Scientist: The target is a DUF4145 domain-containing protein from Brevundimonas vesicularis: MQLTALSKEGYSVPNGKWTLAEFWPAASAPRVPEFLPQTVERSFVQGETNLGLHDHDEAAATMFRRALDLALKDRFPDLKGDLNKKIIKLAQDHVIPQSLADWAHEVRVIGNDGAHDLEGCTHEDAVAARDFVDAVLRYLFSLPGMIEARRLAD

The starting binder is a nanobody: EVQLVESGGGLVEAGGSLRLSCVASGLTLAYHNNAWFRQVPGQEREFVSHIDAFRGTRYYADSVKGRFTISRDNAKNAMYLQMNELKPDDTAVYYCAAGPYFVDPPGLESGYDFWGQGTQVTVSS

Backbone model:
């Protein structure tokens, strides 16, 4: 039913393209993004589990980063480099919006070259990682999966 | 700078075949939805074929189903349109296009950000 809201943004969006903000349900977003590869989903769930445990913020952030790394390897197997480089290249290749790549730079455990330590990871850092990874996974998997499911059910 | 360059157009007799090529620079075609459109002067662009970045699903306009095949060669960063059983009604300028990873139903022009300059296909009766 809401697939009409997921259709071409050209009805009302200035650049004619969809953005994650336009498709994000305000109060009913699924806790785990849909249409993920099984390995990506498991790592994201492990991140959520650790985020709910006292003093497990570094483990949570690690699992969210791993989920994103697995996701990019699954969808873009020829893309080389660490996580940060991959995000930059995807934006340069016009696969993701520059605003999403800019967001990555503001998330310490993601944008810090992707290879640097998680020492001193706070709960805020882990939540920021979760929120960013959630958004990227929805953009790369959930949104396309819902659109394709609509097409197959036509 | 993104560039899409079509080639392979030309004059062919009805019933014949042509293979169009589209080579990209400045973006990786495999990471994007790709499409072919065509246009007869004075008419709107018409959707021909689409290959989805997400799962590689192929879509065709009804007028070309069974005759045309879209494909992609990732090593060459190229896509192709194999056109068989050509008809005079297939005469047009053919454009390749690439668009966002997620997109509206195939065939909407606004779903593609990058376009080639076109290659002429002329099918004689």
């Amino acid at each position: 039913m809401q697939l009409t809201a997921l259709s071409k943004e050209g009805y009302s969006v200035p650049n004619g393209k969809w953005t994650l903000a336009e498709f994000w349900p305000a109060a009913s977003a699924p806790r785990v993004p849909e249409f993920l590869p099984q390995t990506v989903e498991r790592s994201f769930v492990q991140g959520e589990t650790n985020l709910g445990l006292h003093d497990h913020d570094e483990a949570a952030a690690t699992m969210f980063r791993r989920a994103l790394d697995l996701a990019l390897k699954d969808r873009f197997p020829d893309l080389k480099g660490d996580l940060n480089k991959k995000i930059i290249k995807l934006a340069q290749d016009h696969v993701i919006p520059q605003s999403l790549a800019d967001w990555a730079h503001e998330v310490r455990v993601i944008g810090n070259d992707g290879a640097h330590d998680l020492e001193g990871c706070t709960h805020e850092d882990a939540v920021a990682a979760r929120d960013f990874v959630d958004a990227v996974l929805r953009y790369l998997f959930s949104l396309p999966g819902m659109i394709e499911a609509r097409r197959l059910a036509d | 700078e993104v560039q899409l360059v079509e080639s392979g157009g030309g004059l062919v007799e009805a019933g014949g075949s042509l293979r169009l090529s589209c080579v990209a620079s400045g973006l990786t075609l495999a990471y994007h939805n790709n499409a072919w459109f065509r246009q007869v002067p004075g008419q709107e662009r018409e959707f021909v074929s689409h290959i989805d970045a997400f799962r590689g699903t192929r879509y065709y306009a009804d007028s070309v189903k069974g005759r045309f095949t879209i494909s992609r060669d990732n090593a060459k960063n190229a896509m192709y349109l194999q056109m068989n059983e050509l008809k005079p009604d297939d005469t047009a300028v053919y454009y390749c296009a690439a668009g966002p990873y997620f997109v509206d139903p195939p065939g909407l022009e606004s779903g593609y950000d990058f376009w080639g300059q076109g290659t002429q296909v002329t099918v004689s009766s």

Where do they meet?

Colleague: At a mostly helical site, where the target's Phe76, Val95, Tyr139, Leu140, Leu143 and Ile147 offer hydrophobic surface alongside charged Arg75, Asp93, Glu148 and Arg151. Numbering is sequential along each chain, with no antibody scheme. Nothing here has been made or tested; structures and outcomes alike are predictions.

Scientist: In the first round, do the binder substitutions leucine 27 to serine and aspartate 52 to asparagine tighten or loosen the complex?

Colleague: They loosen the modelled complex greatly. Leu27 in CDR1 only grazes target Asp93, while Asp52 in CDR2 forms a salt bridge with target Arg151, which neutral asparagine cannot do. The variant has no reliable pose, so the cause stays uncertain.

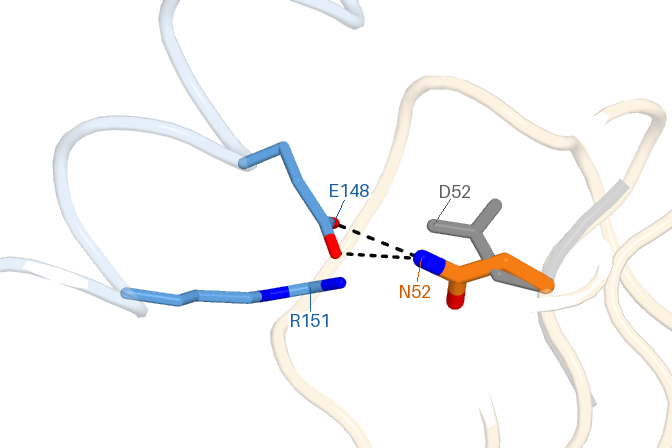
Binder aspartate 52 (gray, old) to asparagine (orange, new), with target Glu148 and Arg151 (blue). These views use one predicted model apiece and draw its polar contacts as dashes; some don't hold up in repeat predictions, and the text doesn't count them.

Scientist: Good or bad for binding: tyrosine 101 to proline, phenylalanine 102 to leucine and valine 103 to leucine, in CDR3?

Colleague: Bad, the prediction says. Tyr101 packs against and hydrogen-bonds to target Arg75 and Leu140; proline, lacking its reach and hydroxyl, meets target Val95 in a shifted pose. Leu102 keeps target Tyr139, and Leu103 trades a backbone bond to target Arg151 for hydrophobic contacts.

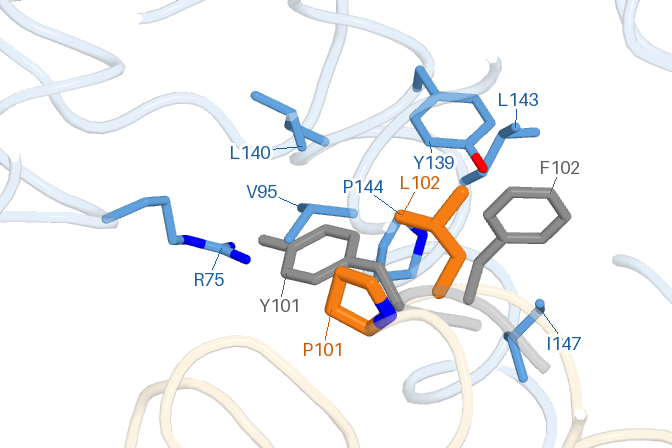
Binder phenylalanine 102 to leucine and tyrosine 101 to proline, with target Arg75, Val95, Tyr139 and Leu140.

Scientist: Tell me if phenylalanine 102 to leucine with aspartate 104 to leucine compromises binding.

Colleague: It doesn't; predicted binding strengthens, and this becomes the baseline for comparison. Leu102 keeps target Tyr139 and Leu143 and adds Pro144. Where Asp104 merely brushes target Arg151, Leu104 rests against target Ile147. Better hydrophobic coverage may explain it, though neither substitution is isolated.

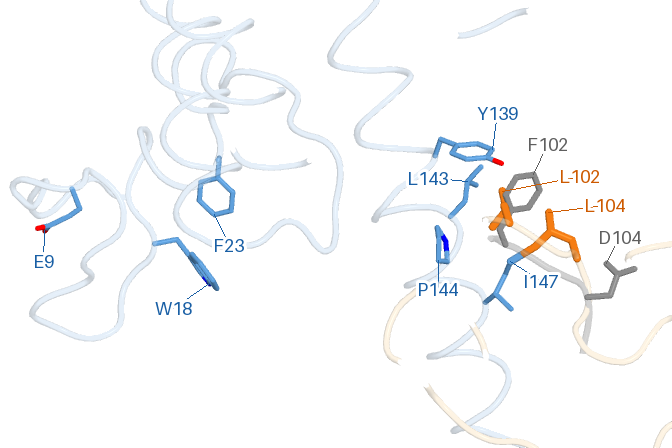
Binder phenylalanine 102 and aspartate 104 to leucines, with target Tyr139, Leu143, Pro144 and Ile147.

Scientist: Do tyrosine 31 to alanine and phenylalanine 114 to tyrosine make the binder stickier?

Colleague: No, far less sticky in the model. Ala31 still meets target Phe76 and Val95, but with a much smaller side chain. Tyr114 hardly reaches target His94, where Phe114 packs, and binder His32 loses its hold on target His94 and Val95.

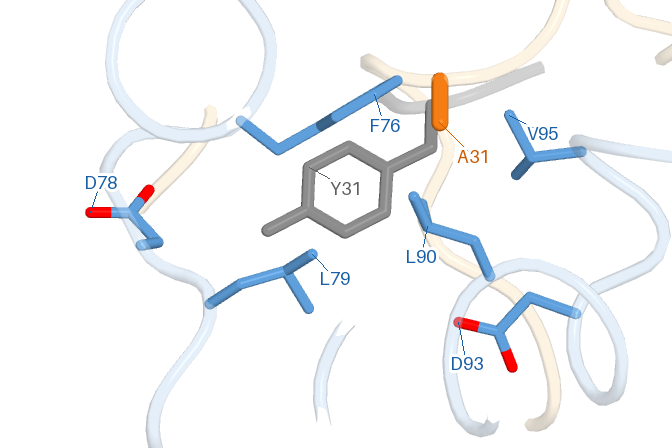
Binder tyrosine 31 to alanine, with target Phe76, Leu90 and Val95.

Scientist: Do arginine 55 to isoleucine and leucine 104 to alanine tighten or loosen the complex?

Colleague: They are predicted to loosen it. Ile55 gives up the salt bridge to target Glu148, and short Ala104 no longer reaches target Ile147. Either loss could matter.

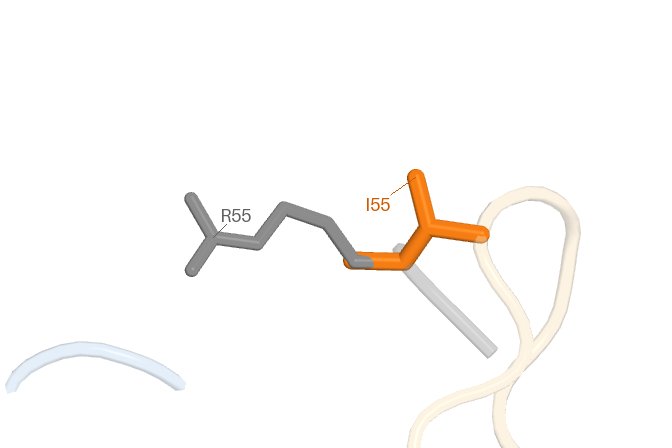
Binder arginine 55 to isoleucine, with the old binder laid onto the new pose.

Scientist: Good or bad: arginine 55 to threonine with proline 106 to isoleucine?

Colleague: Neither; computed binding is about the same, so the baseline stays. Thr55 touches target Glu148 without the salt bridge, and Ile106 lies against target Arg151 as proline does. Elsewhere, binder Thr57 loses its hydrogen bond to Glu148 while binder Asp52 regains its bridge to Arg151.

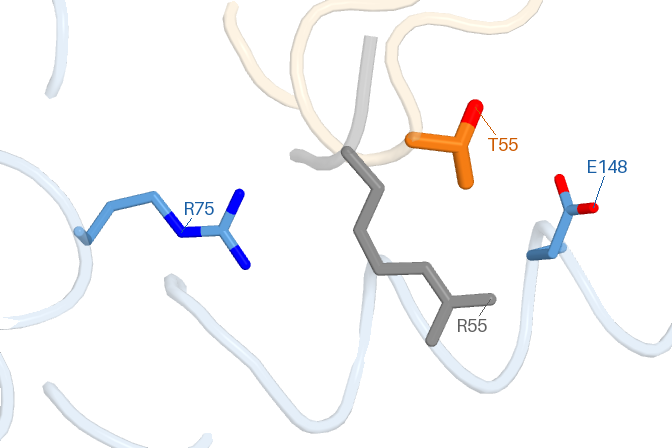
Binder arginine 55 to threonine, with target Arg75 and Glu148.

Scientist: Tell me if tyrosine 101 to valine with leucine 102 to arginine compromises binding.

Colleague: Yes, predicted binding is severely compromised. The old pair covers target Phe76, Val95, Tyr139, Leu140 and Leu143. Shrinking one residue and charging the other probably suits that greasy surface poorly, but no trustworthy pose emerges to show it.

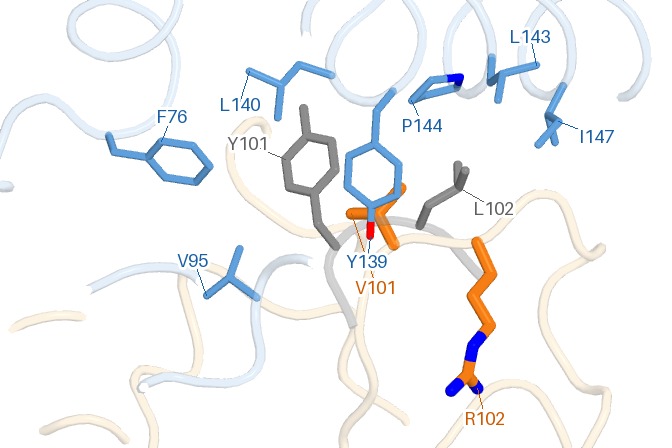
Binder tyrosine 101 to valine and leucine 102 to arginine, laid onto the earlier pose, with target Tyr139, Leu140 and Leu143.

Scientist: Do arginine 55 to lysine and tyrosine 101 to arginine make it stickier?

Colleague: No, it is expected to be much less sticky. The pose shifts, leaving Lys55 scarcely touching target Glu148 despite keeping the charge. Arg101 loses tyrosine's packing and only skims target Tyr139, plausibly because burying a charge there is costly.

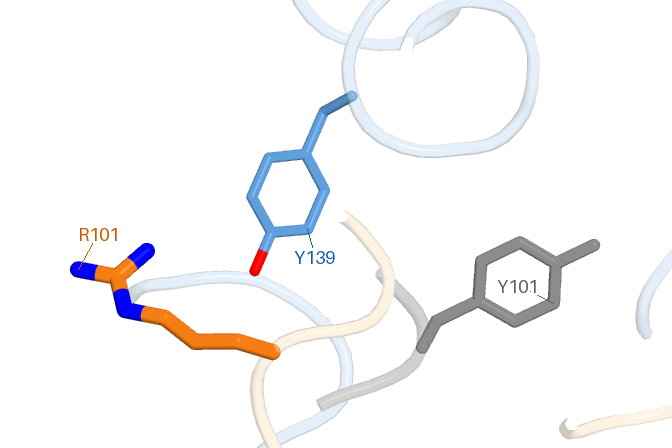
Binder tyrosine 101 to arginine, with target Tyr139 and the old binder laid onto the new pose.

Scientist: Does tyrosine 31 to isoleucine tighten or loosen the complex?

Colleague: It loosens the modelled complex. Both residues contact target Phe76 and Val95, so the contacts alone don't explain it. Perhaps a flat ring fits better than a branched chain.

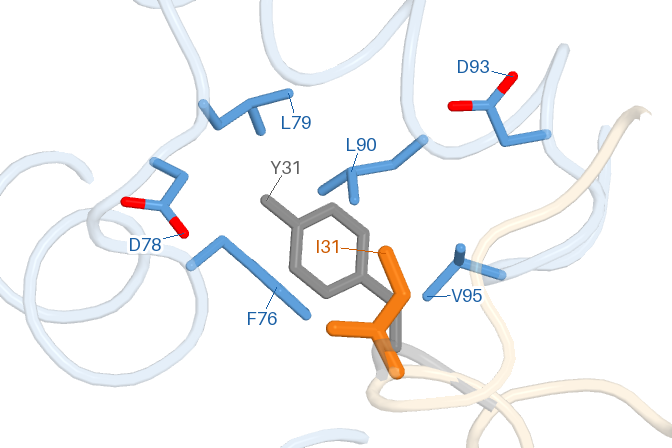
Binder tyrosine 31 to isoleucine, with target Phe76, Asp78 and Val95.

Scientist: Good or bad: phenylalanine 114 to methionine?

Colleague: Neither, by prediction, and Phe114 stays. Both this position and binder His32 stop packing against target His94, suggesting that this packing contributes little.

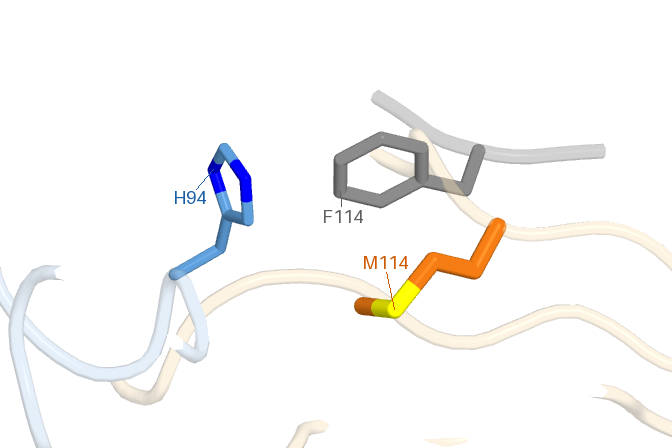
Binder phenylalanine 114 to methionine, with target His94.

Scientist: Tell me if proline 100 to lysine compromises binding.

Colleague: Yes, badly, in the model. Pro100 only grazes the target, whereas lysine leans on target His94. But binder Tyr101 loses its packing with target Phe76 and its backbone bond to target Val95. Proline's rigidity may hold CDR3 in shape.

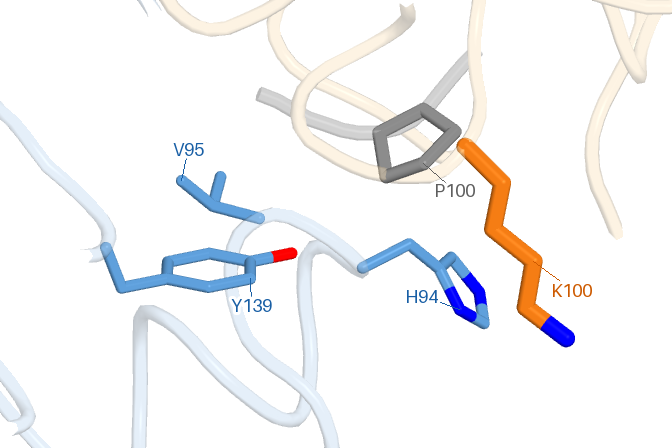
Binder proline 100 to lysine, with target His94, Val95 and Tyr139.

Scientist: Does tyrosine 31 to leucine make the binder stickier?

Colleague: No, less sticky, as computed. Like isoleucine, leucine retains target Phe76 and Val95, so hydrophobicity alone seems insufficient. Tyrosine's ring or hydroxyl may supply the difference.

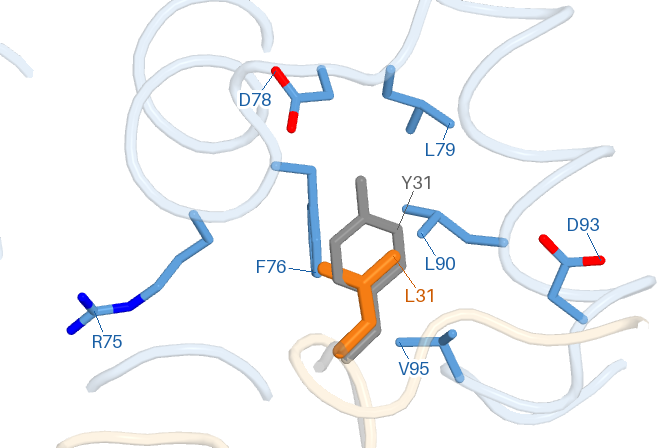
Binder tyrosine 31 to leucine, with target Phe76, Asp78 and Val95.

Scientist: Does proline 106 to isoleucine, by itself, tighten or loosen the complex?

Colleague: It tightens the predicted complex and joins the baseline. Both residues lie against target Arg151, but isoleucine may fit its aliphatic stem better. Binder Tyr31 gains a hydrogen bond to target Asp78's backbone, while binder His32 lets go of target His94. In the earlier pairing, Thr55 probably cancels this benefit.

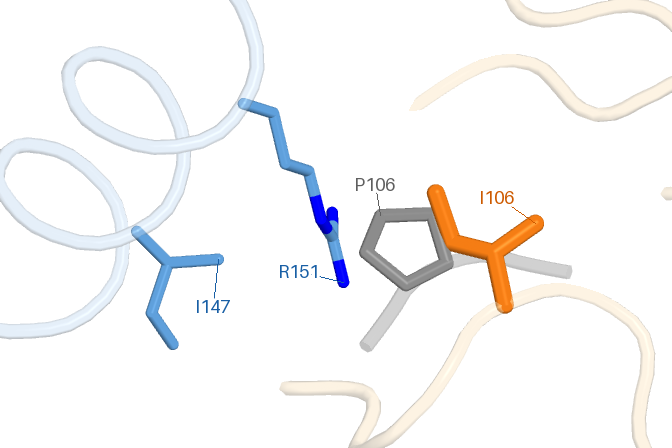
Binder proline 106 to isoleucine, with target Ile147 and Arg151.

Scientist: Good or bad: isoleucine 106 to aspartate?

Colleague: Bad for predicted binding. Aspartate could in principle pair with target Arg151, yet it makes no lasting contact and isoleucine's packing disappears. This position apparently needs nonpolar surface more than opposite charge.

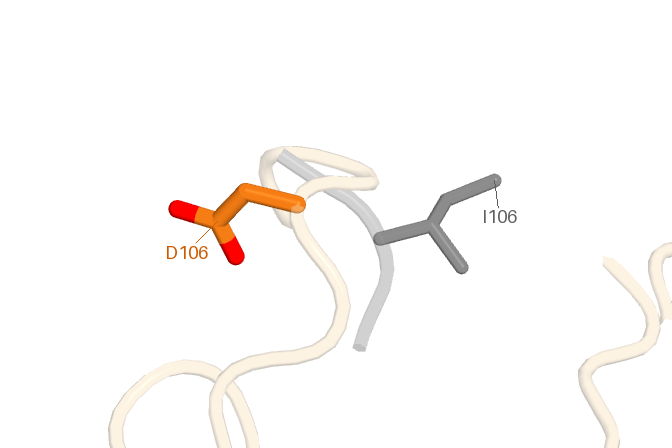
Binder isoleucine 106 to aspartate, with the old binder laid onto the new pose.

Scientist: Tell me if phenylalanine 54 to leucine, proline 100 to threonine and isoleucine 106 to proline compromise binding.

Colleague: Yes, modelled binding falls sharply. Phe54 spans target Arg75, Phe141, Pro144, Gly145 and Glu148; leucine keeps only Pro144. Thr100 makes just glancing contact and may relax the loop, while Pro106 undoes the earlier gain. All could contribute.

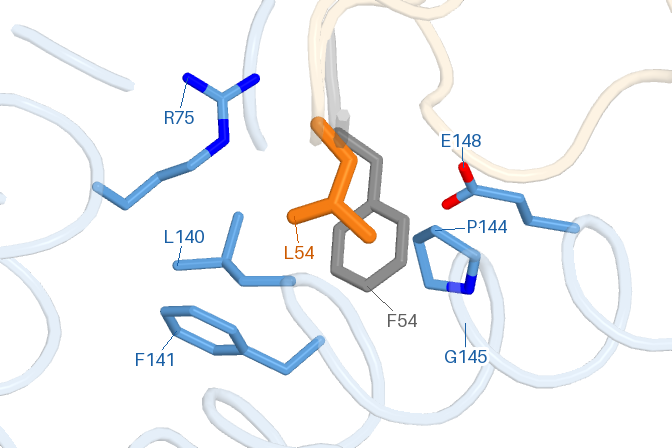
Binder phenylalanine 54 to leucine, with target Arg75, Phe141, Pro144 and Gly145.

Scientist: Do alanine 30 to serine, aspartate 52 to lysine and tyrosine 101 to isoleucine make it stickier?

Colleague: No, less sticky in the prediction. Position 30 has no stable contact either way. Lys52 replaces a like-charge pairing with a salt bridge to target Glu148, while Ile101 keeps target Tyr139 and Leu140 but loses Phe76 and Val95. A new salt bridge doesn't guarantee a net gain.

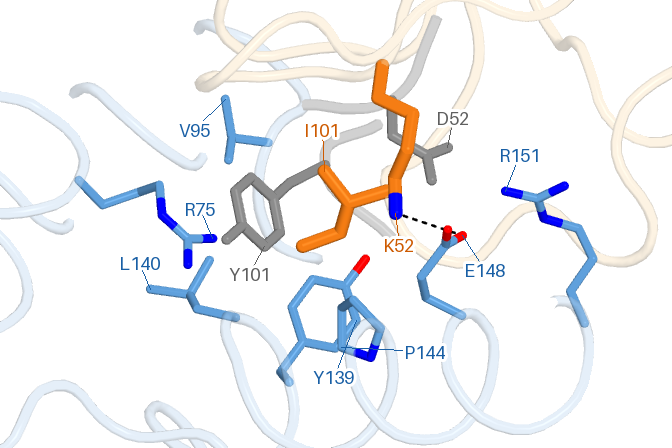
Binder tyrosine 101 to isoleucine and aspartate 52 to lysine, with target Tyr139, Leu140, Glu148 and Arg151.

Scientist: Do alanine 30 to serine, tyrosine 101 to isoleucine and valine 103 to leucine tighten or loosen the complex?

Colleague: They tighten the computed complex and are carried forward. Ser30 has no steady partner, Ile101 sits on target Tyr139 and Leu140, and Leu103 makes a backbone hydrogen bond to target Arg151, which valine only brushes. Binder Thr28 regains hydrogen bonds to target Asp93. The contrast with the previous round could reflect keeping Asp52, adding Leu103, or both.

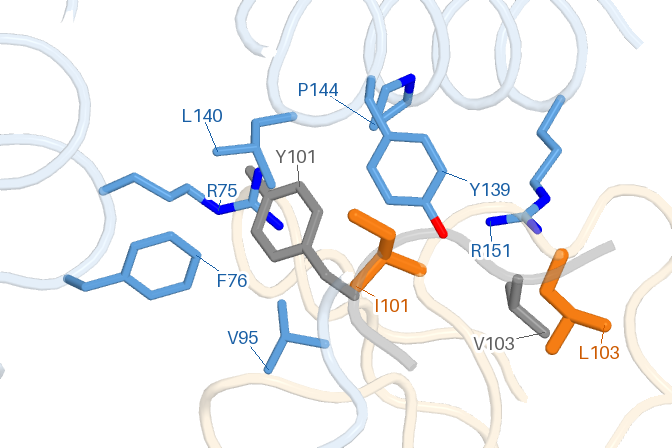
Binder tyrosine 101 to isoleucine and valine 103 to leucine, with target Tyr139, Leu140 and Arg151.

Scientist: Which design is best overall?

Colleague: That one, predicted to bind far better than the start. It carries Ser30, Ile101, Leu102, Leu103, Leu104 and Ile106: EVQLVESGGGLVEAGGSLRLSCVASGLTLSYHNNAWFRQVPGQEREFVSHIDAFRGTRYYADSVKGRFTISRDNAKNAMYLQMNELKPDDTAVYYCAAGPILLLPIGLESGYDFWGQGTQVTVSS

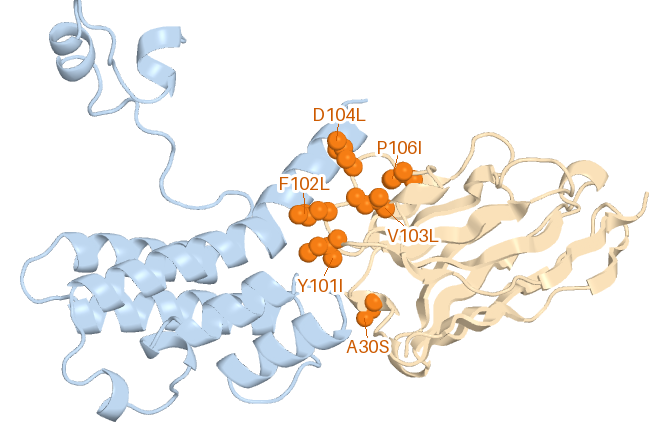
The final complex, with the target pale blue, the binder pale orange and side chains that differ from the start as orange spheres.

Scientist: So what does this target want from a binder?

Colleague: The predictions favor a hydrophobic CDR3: Ile101 and Leu102 over target Tyr139, Leu140 and Leu143, Leu104 on target Ile147, and Ile106 against target Arg151, which also hydrogen-bonds to the loop's backbone. They favor aromatic binder residues at 31, against target Phe76 and Val95, and probably at 54, against target Pro144 and Gly145. Among polar contacts, binder Thr28 and His32 hold target Asp93, binder Arg55 and Thr57 hold target Glu148, and binder Asp52 pairs with target Arg151.

On the binder, they disfavor aliphatic replacements for Tyr31, lysine in place of Pro100 and aspartate at 106. Arginine at 101 or 102 also looks worth avoiding, though that evidence comes only from combined substitutions.